Interface edits in a nanobody against a DUF1330 domain-containing protein

The nanobody covers a mostly helical surface, together with neighbouring strand and loop residues, on a DUF1330 domain-containing protein from Actinomycetota. All structures and binding changes here are computed predictions, not measurements.

Target sequence: MATLVVLSTPRVGEEEALQTYVQQVMPLLVGAGGTVVKRVGITDVVAGSPGPGFVFVMDFEKVTTIQDVFRSPAYAALIPVRDRGFERMEILITEDLPSTGG

Starting nanobody: EVQLAESGGGLVEPGGSLRLSCAASGRALGNYVFGWGRQAPGKQRELVATITSLGVPNYVDSVKGRFTISRDNAKNTVYLQMNSLKPEDTAVYYCNAVKFSIYEDDEESWGQGTQVTVSS

This is the structural model for those sequences.
């Protein structure tokens, strides 16, 4: 089980580019088998220096599935509109920590 | 609100072909992901093909190489070309439109459906 975590800060005045990126990247992620776990807005920062914005969490079967999406030509084509729509974006690929189940 | 109207279903022999069409209407459709789902008797509806506003398709394994999704943004129409049809493709086929959003829940619409029957 692998988890994609994205922290993003929208760029003021670039709503059209932001929406274009979201509309194009989500089919790539869902099409690769991703399931949305959570979408939340950041209200307060207790410690650290993340920008204002959103946290997006999505589960996948494997780390390599996520890596393949972000290394794909389809994703590469979205980088210009991503960078136009967002002032900051942190894209983190994670996997479950070991557990000993039941 | 997006309204979707499917057409092109019918009865066809195994190995045959059909082309489904979906006319979409409503406000600005350029940022919607369109798709086709199907529901066979006694089963849940499943998406079989999607296409983004940039024309990037995706397919489930059971239809890869046989089905082709396309969209004509000027006509607000989405197509599903179905070749090499098999009896297991028999289902009601529904057009689907999704607008993904960062700020709120995604907007999803489905059409009324068109019957495809593959029978020998």

Numbering is sequential along each chain rather than by an antibody scheme. Edited residues belong to the nanobody, and the partners they contact belong to the target. The starting design is the first lead.

The first mutant changes threonine 52 to leucine, valine 56 to proline, isoleucine 102 to valine and aspartate 106 to leucine. In CDR2, Thr52 hydrogen-bonds to Gln24 and rests on Pro27, while Val56 has no steady contact. In CDR3, Ile102 packs against target Phe54 and Phe86, and Asp106 forms a salt bridge with Arg39. This mutant is predicted to bind less tightly than the current lead. It has no reliable pose, perhaps because the leucines cannot replace the polar contacts.

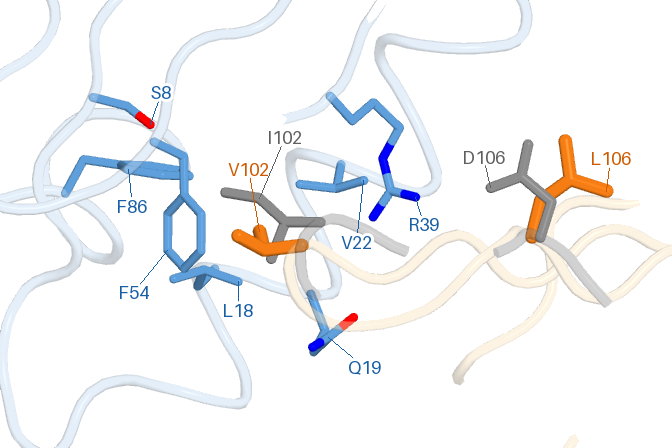
Isoleucine 102 to valine and aspartate 106 to leucine near target Arg39, Phe54 and Phe86, with old side chains gray, new ones orange and target residues blue. The close-ups each come from a single predicted structure, whose polar contacts are dashed; the description keeps to bonds found in a majority of the models.

The next changes threonine 52 to serine, serine 53 to asparagine, serine 101 to lysine and tyrosine 103 to histidine. Ser53, like Thr52, hydrogen-bonds to Gln24. Ser101 grazes Gln19, Val22 and Arg39, and Tyr103 hydrogen-bonds to Glu15 while packing on it and target Phe54. Predicted recognition is poorer. The binder's placement is uncertain, though lysine near Arg39 could be repulsive.

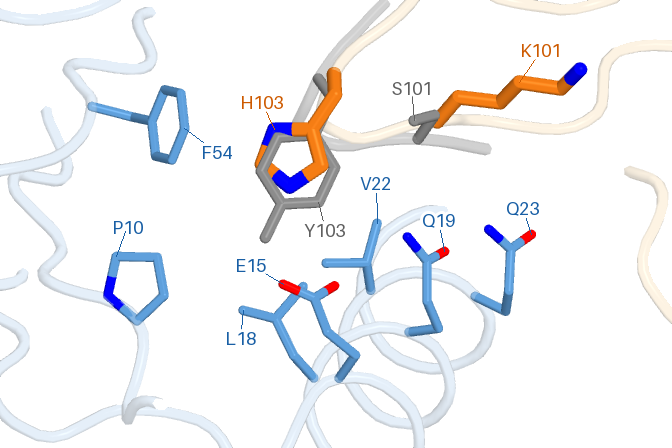
Tyrosine 103 to histidine and serine 101 to lysine, with target Glu15, Gln19 and Phe54.

Valine 33 to tryptophan, at a CDR1 position resting on Pro27, accompanies serine 101 to glutamate, tyrosine 103 to histidine and aspartate 106 to asparagine. The outcome is a predicted loss of binding. No dependable pose emerges; tryptophan may crowd the helix, and asparagine lacks the charge for a salt bridge.

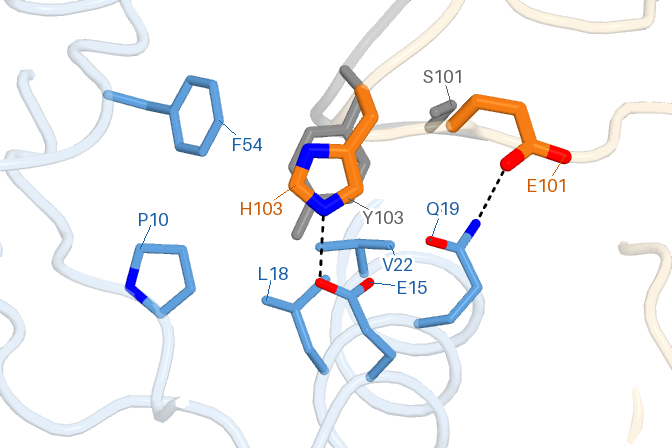
Tyrosine 103 to histidine and serine 101 to glutamate, with target Glu15, Val22 and Phe54.

Another mutant combines leucine 54 to phenylalanine, isoleucine 102 to leucine, aspartate 105 to isoleucine and aspartate 106 to serine. Leu54 lies against Gln24, and both aspartates pair with Arg39. It ranks below the current lead for predicted binding. With the pose unresolved, losing both salt bridges is only one possible cause.

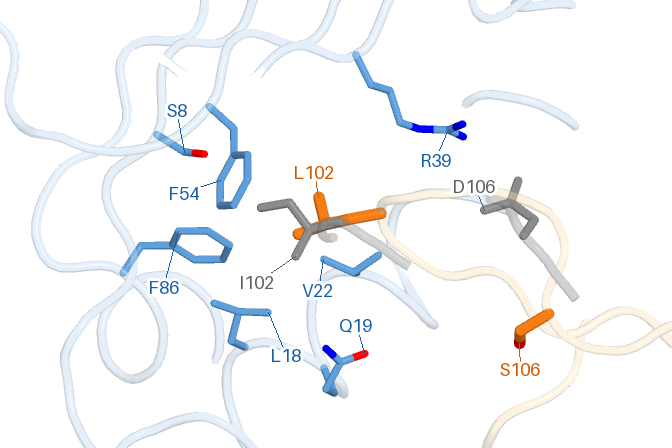
Isoleucine 102 to leucine and aspartate 106 to serine, with target Arg39, Phe54 and Phe86.

Tyrosine 103 to proline alone replaces the ring that contacts Glu15 and target Phe54. Predicted affinity goes down, and the binder cannot be placed confidently. Proline lacks tyrosine's reach and restricts the backbone, either of which could unsettle CDR3.

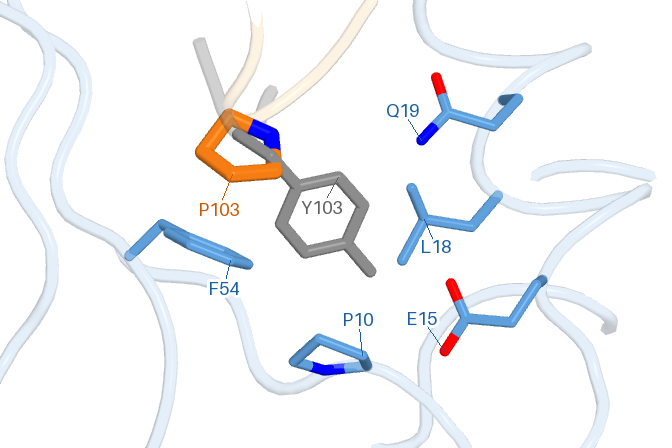
Tyrosine 103 to proline, with target Glu15, Leu18 and Phe54.

Serine 53 to alanine, asparagine 58 to aspartate, serine 101 to asparagine and aspartate 106 to threonine follow. Asn58 only brushes Gly31, whereas Ser53 and Asp106 bond to Gln24 and Arg39. The edits lower predicted affinity. No pose is trustworthy, possibly because polar contacts go from both loops at once.

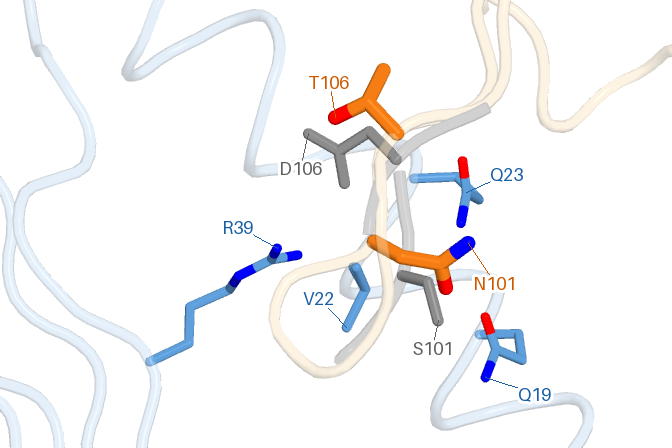
Serine 101 to asparagine and aspartate 106 to threonine, with target Gln19, Gln23 and Arg39.

Phenylalanine 100 to tyrosine is paired with glutamate 104 to tyrosine. Phe100 covers Met26 and Pro27 and bonds to Gln23 through its backbone; Glu104 hardly reaches Arg39. The mutant is predicted to bind more tightly and becomes the current lead. Tyr100 keeps those contacts and adds packing on Gln23, while the Tyr104 backbone hydrogen-bonds to Arg39. Either addition could explain the gain.

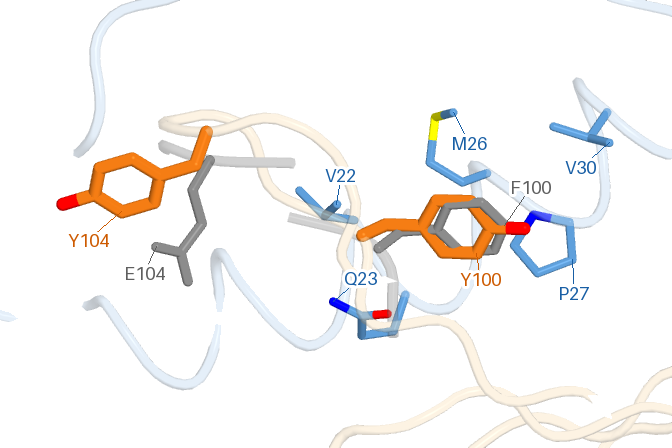
Phenylalanine 100 to tyrosine and glutamate 104 to tyrosine, with target Gln23, Met26 and Pro27.

Valine 33 to threonine comes with asparagine 58 to glutamine. Val33 now packs on Gln23 and Pro27, and Asn58 skims Pro27 and Gly31. Predicted recognition improves, and both edits are kept. Thr33 touches its partners only lightly and the longer Gln58 just reaches Leu28, so the contacts do not explain the improvement.

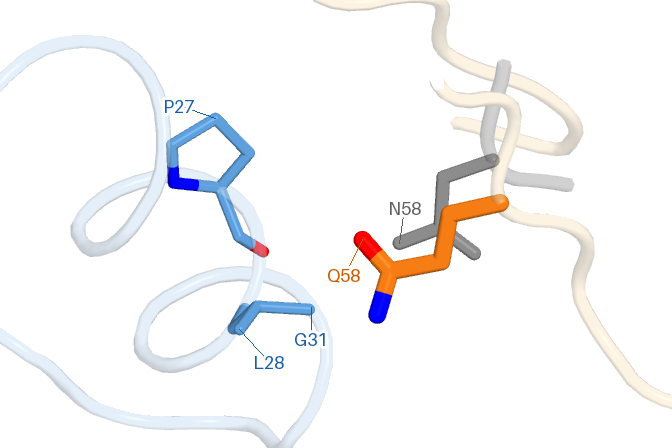
Asparagine 58 to glutamine, with target Pro27, Leu28 and Gly31.

Leucine 54 to threonine and aspartate 106 to phenylalanine alter residues touching Gln24 and Arg39, respectively. The outcome is a large predicted loss of binding. Thr54 scarcely meets Gln24, Phe106 finds no steady partner, and the pose shifts. Despite new contacts elsewhere, Ile102 leaves target Phe54 and Phe86, which probably costs valuable hydrophobic burial.

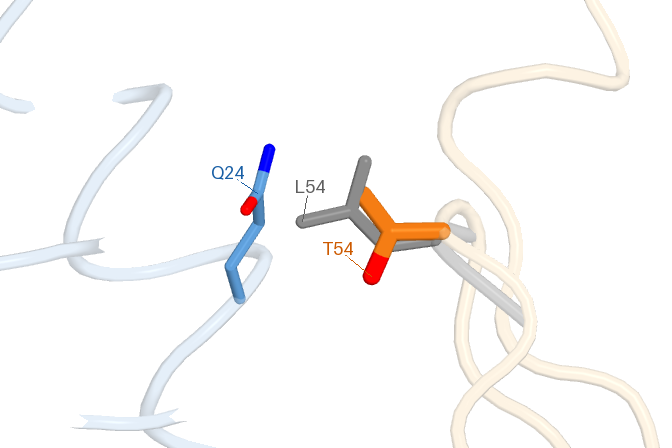
Leucine 54 to threonine beside target Gln24, with the old binder laid onto the new pose.

Isoleucine 102 to phenylalanine alone changes a side chain nestled among target Leu18, Val22, Phe54 and Phe86. It ranks higher for predicted binding and becomes the current lead. The ring keeps these partners and reaches Pro10. Fuller occupation of this hydrophobic pocket apparently outweighs losing the Tyr100 backbone bond to Gln23 and the Tyr103 contacts with Glu15.

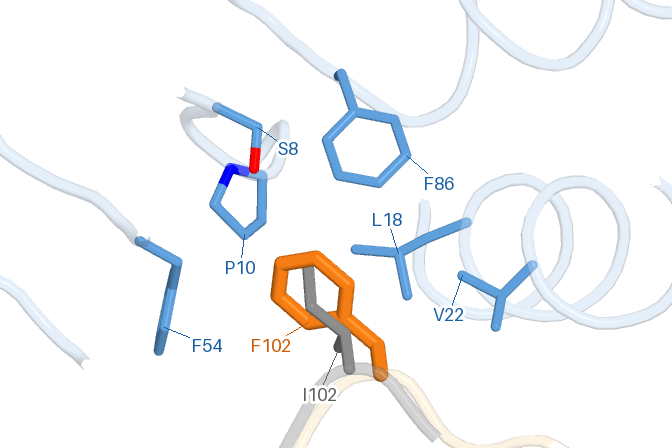
Isoleucine 102 to phenylalanine, with target Pro10, Leu18, Val22, Phe54 and Phe86.

Tyrosine 103 to proline is retested now that the tyrosine packs only on target Phe54. Predicted affinity falls. Proline preserves that packing and Phe102 gains a backbone bond to Gln19, but Tyr104 loses its bond to Arg39, suggesting an unfavorable change in loop shape.

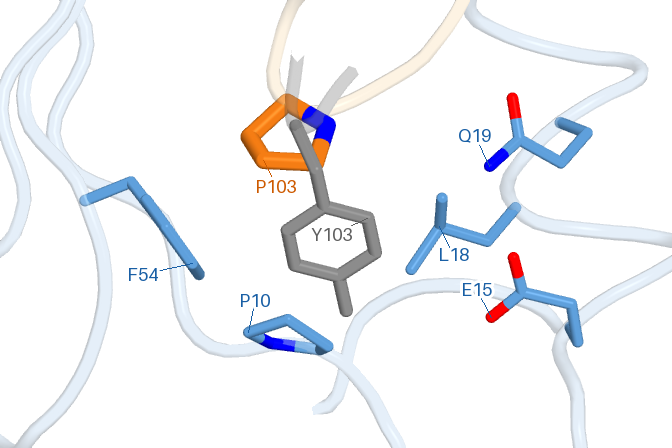
Tyrosine 103 to proline, with target Leu18, Gln19 and Phe54.

Tyrosine 103 to proline then joins aspartate 105 to proline, at a position now barely in reach of Arg39. The pair lowers predicted affinity sharply. Both prolines keep their predecessors' contacts, and Thr52 stops packing on Gln24 while Gln58 and Phe102 gain contacts. These modest changes do not account for the size of the drop.

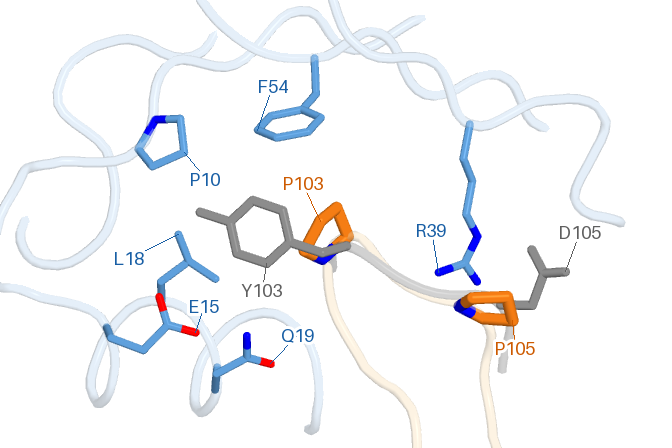
Tyrosine 103 to proline and aspartate 105 to proline, with target Arg39 and Phe54.

Serine 101 to arginine, phenylalanine 102 to leucine, tyrosine 103 to leucine and aspartate 106 to tyrosine together replace a lightly touching serine, the pocket ring, its aromatic neighbour and an Arg39 salt bridge. The mutant is predicted to bind far less tightly. It has no credible pose; an underfilled pocket and repulsion from Arg39 are both plausible.

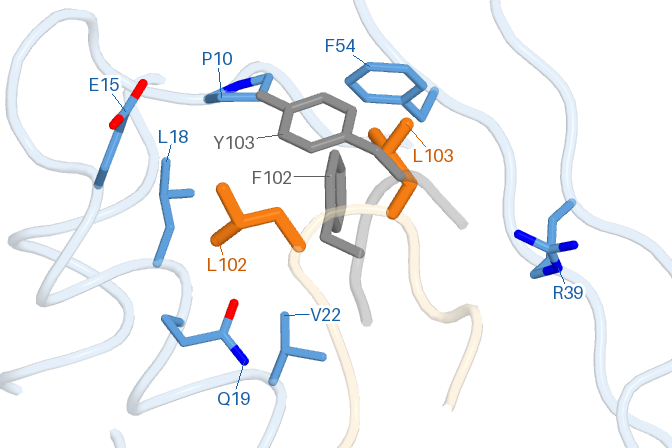
Phenylalanine 102 to leucine and tyrosine 103 to leucine, with target Pro10, Leu18, Val22 and Phe54.

Serine 53 to asparagine and leucine 54 to isoleucine both alter contacts with Gln24. Predicted recognition is poorer than in the current lead. Asn53 bonds to both Gln23 and Gln24, and Ile54 still packs on Gln24, but Thr52 no longer does. The extra hydrogen bond may come at the expense of a close fit.

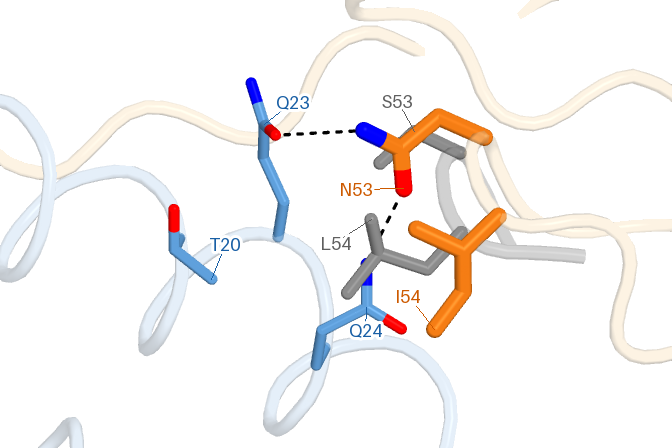
Serine 53 to asparagine and leucine 54 to isoleucine, with target Thr20, Gln23 and Gln24.

Threonine 52 to glutamine with serine 53 to asparagine replaces the hydroxyls that bond to Gln24. The outcome is a large predicted loss of binding. Gln52 retains only the Pro27 packing, and Asn53 merely brushes Gln23 and Gln24. The larger amides seem poorly placed to bond this close to the helix.

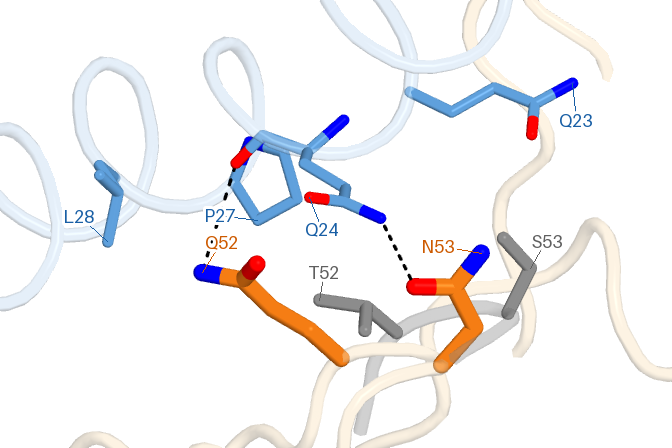
Threonine 52 to glutamine and serine 53 to asparagine, with target Gln23, Gln24 and Pro27.

Tyrosine 100 to lysine accompanies serine 101 to methionine. Tyr100 covers Met26, Pro27 and Val30, while Ser101 remains a marginal contact. The mutant ranks far lower for predicted binding and lacks a settled pose. Lysine probably suits this nonpolar patch badly, though methionine may also contribute.

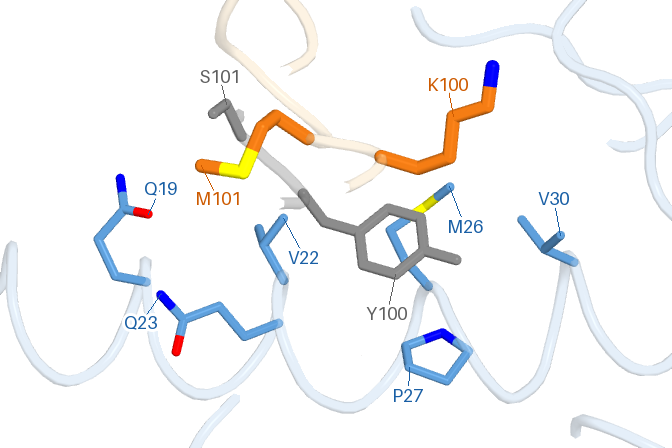
Tyrosine 100 to lysine and serine 101 to methionine, with target Val22, Met26, Pro27 and Val30.

Leucine 54 to phenylalanine returns with proline 57 to alanine, aspartate 105 to proline and aspartate 106 to proline. Leu54 packs on Gln24, Pro57 has no steady partner, Asp105 grazes Arg39 and Asp106 pairs with it. Predicted affinity goes up, giving a new lead. The binder's Phe54 extends to Leu78, Val56 meets Ala74, Gln58 packs on Gly31 and the Phe102 backbone bonds to Gln19. The salt bridge and the Thr52 packing on Gln24 disappear. Broader CDR2 packing or a stiffer CDR3 may compensate, but no edit is isolated.

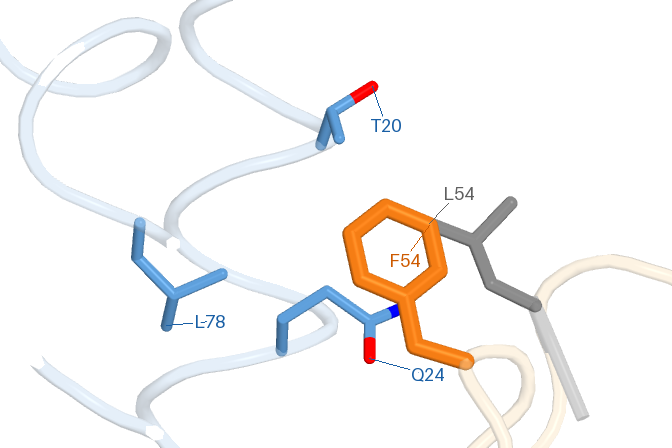
Leucine 54 to phenylalanine, with target Thr20, Gln24 and Leu78.

Serine 53 to alanine is combined with tyrosine 103 to lysine. Ser53 bonds to Gln24; Tyr103 packs on target Phe54 and now bonds to Arg39 through its backbone. The edits greatly lower predicted affinity. Lys103 keeps only the packing, both Gln24 hydrogen bonds vanish, and Phe102 loses its backbone bonds to Gln19 and Arg39. Both loops appear to loosen.

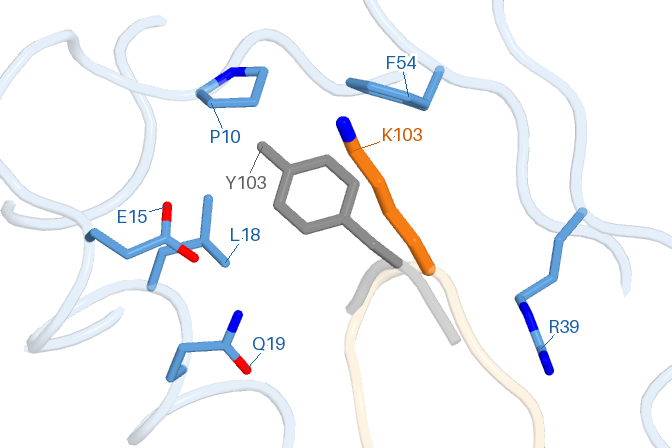
Tyrosine 103 to lysine, with target Gln19, Arg39 and Phe54.

The best design is therefore the lead carrying Thr33, Phe54, Ala57, Gln58, Tyr100, Phe102, Tyr104, Pro105 and Pro106. It ranks far above the start for predicted binding, with a confidently modelled interface.

Final nanobody: EVQLAESGGGLVEPGGSLRLSCAASGRALGNYTFGWGRQAPGKQRELVATITSFGVAQYVDSVKGRFTISRDNAKNTVYLQMNSLKPEDTAVYYCNAVKYSFYYPPEESWGQGTQVTVSS

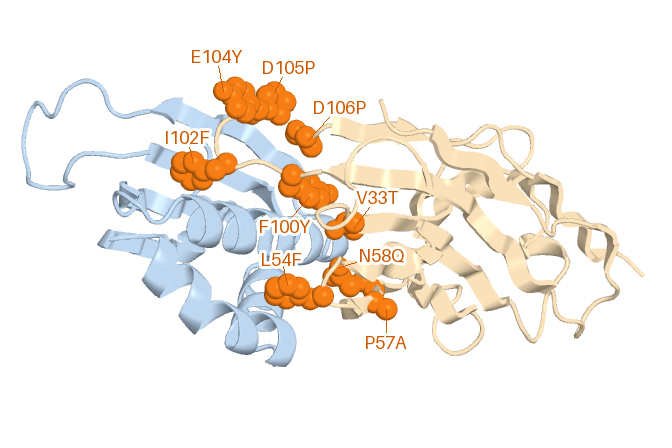
The final complex, with the target pale blue, the binder pale orange and side chains that differ from the start as orange spheres.

The predictions favor aromatic side chains on this target's nonpolar patches. The clearest case is phenylalanine at binder position 102, in the pocket of Pro10, Leu18, Val22, Phe54 and Phe86. Binder Tyr100 covers Met26, Pro27 and Val30, Tyr103 rests on target Phe54, and the binder's Phe54 spans Gln24 and Leu78. Small hydroxyl side chains at 52 and 53 suit Gln24, while Thr33 and Gln58 lie along the same helix. Arg39 can be held by the backbone of binder residues 102 to 104 without a salt bridge. The predictions disfavor proline at 103 and, less certainly because the edits came in groups, larger side chains at 52, 53 and 101 and positive charge in CDR3.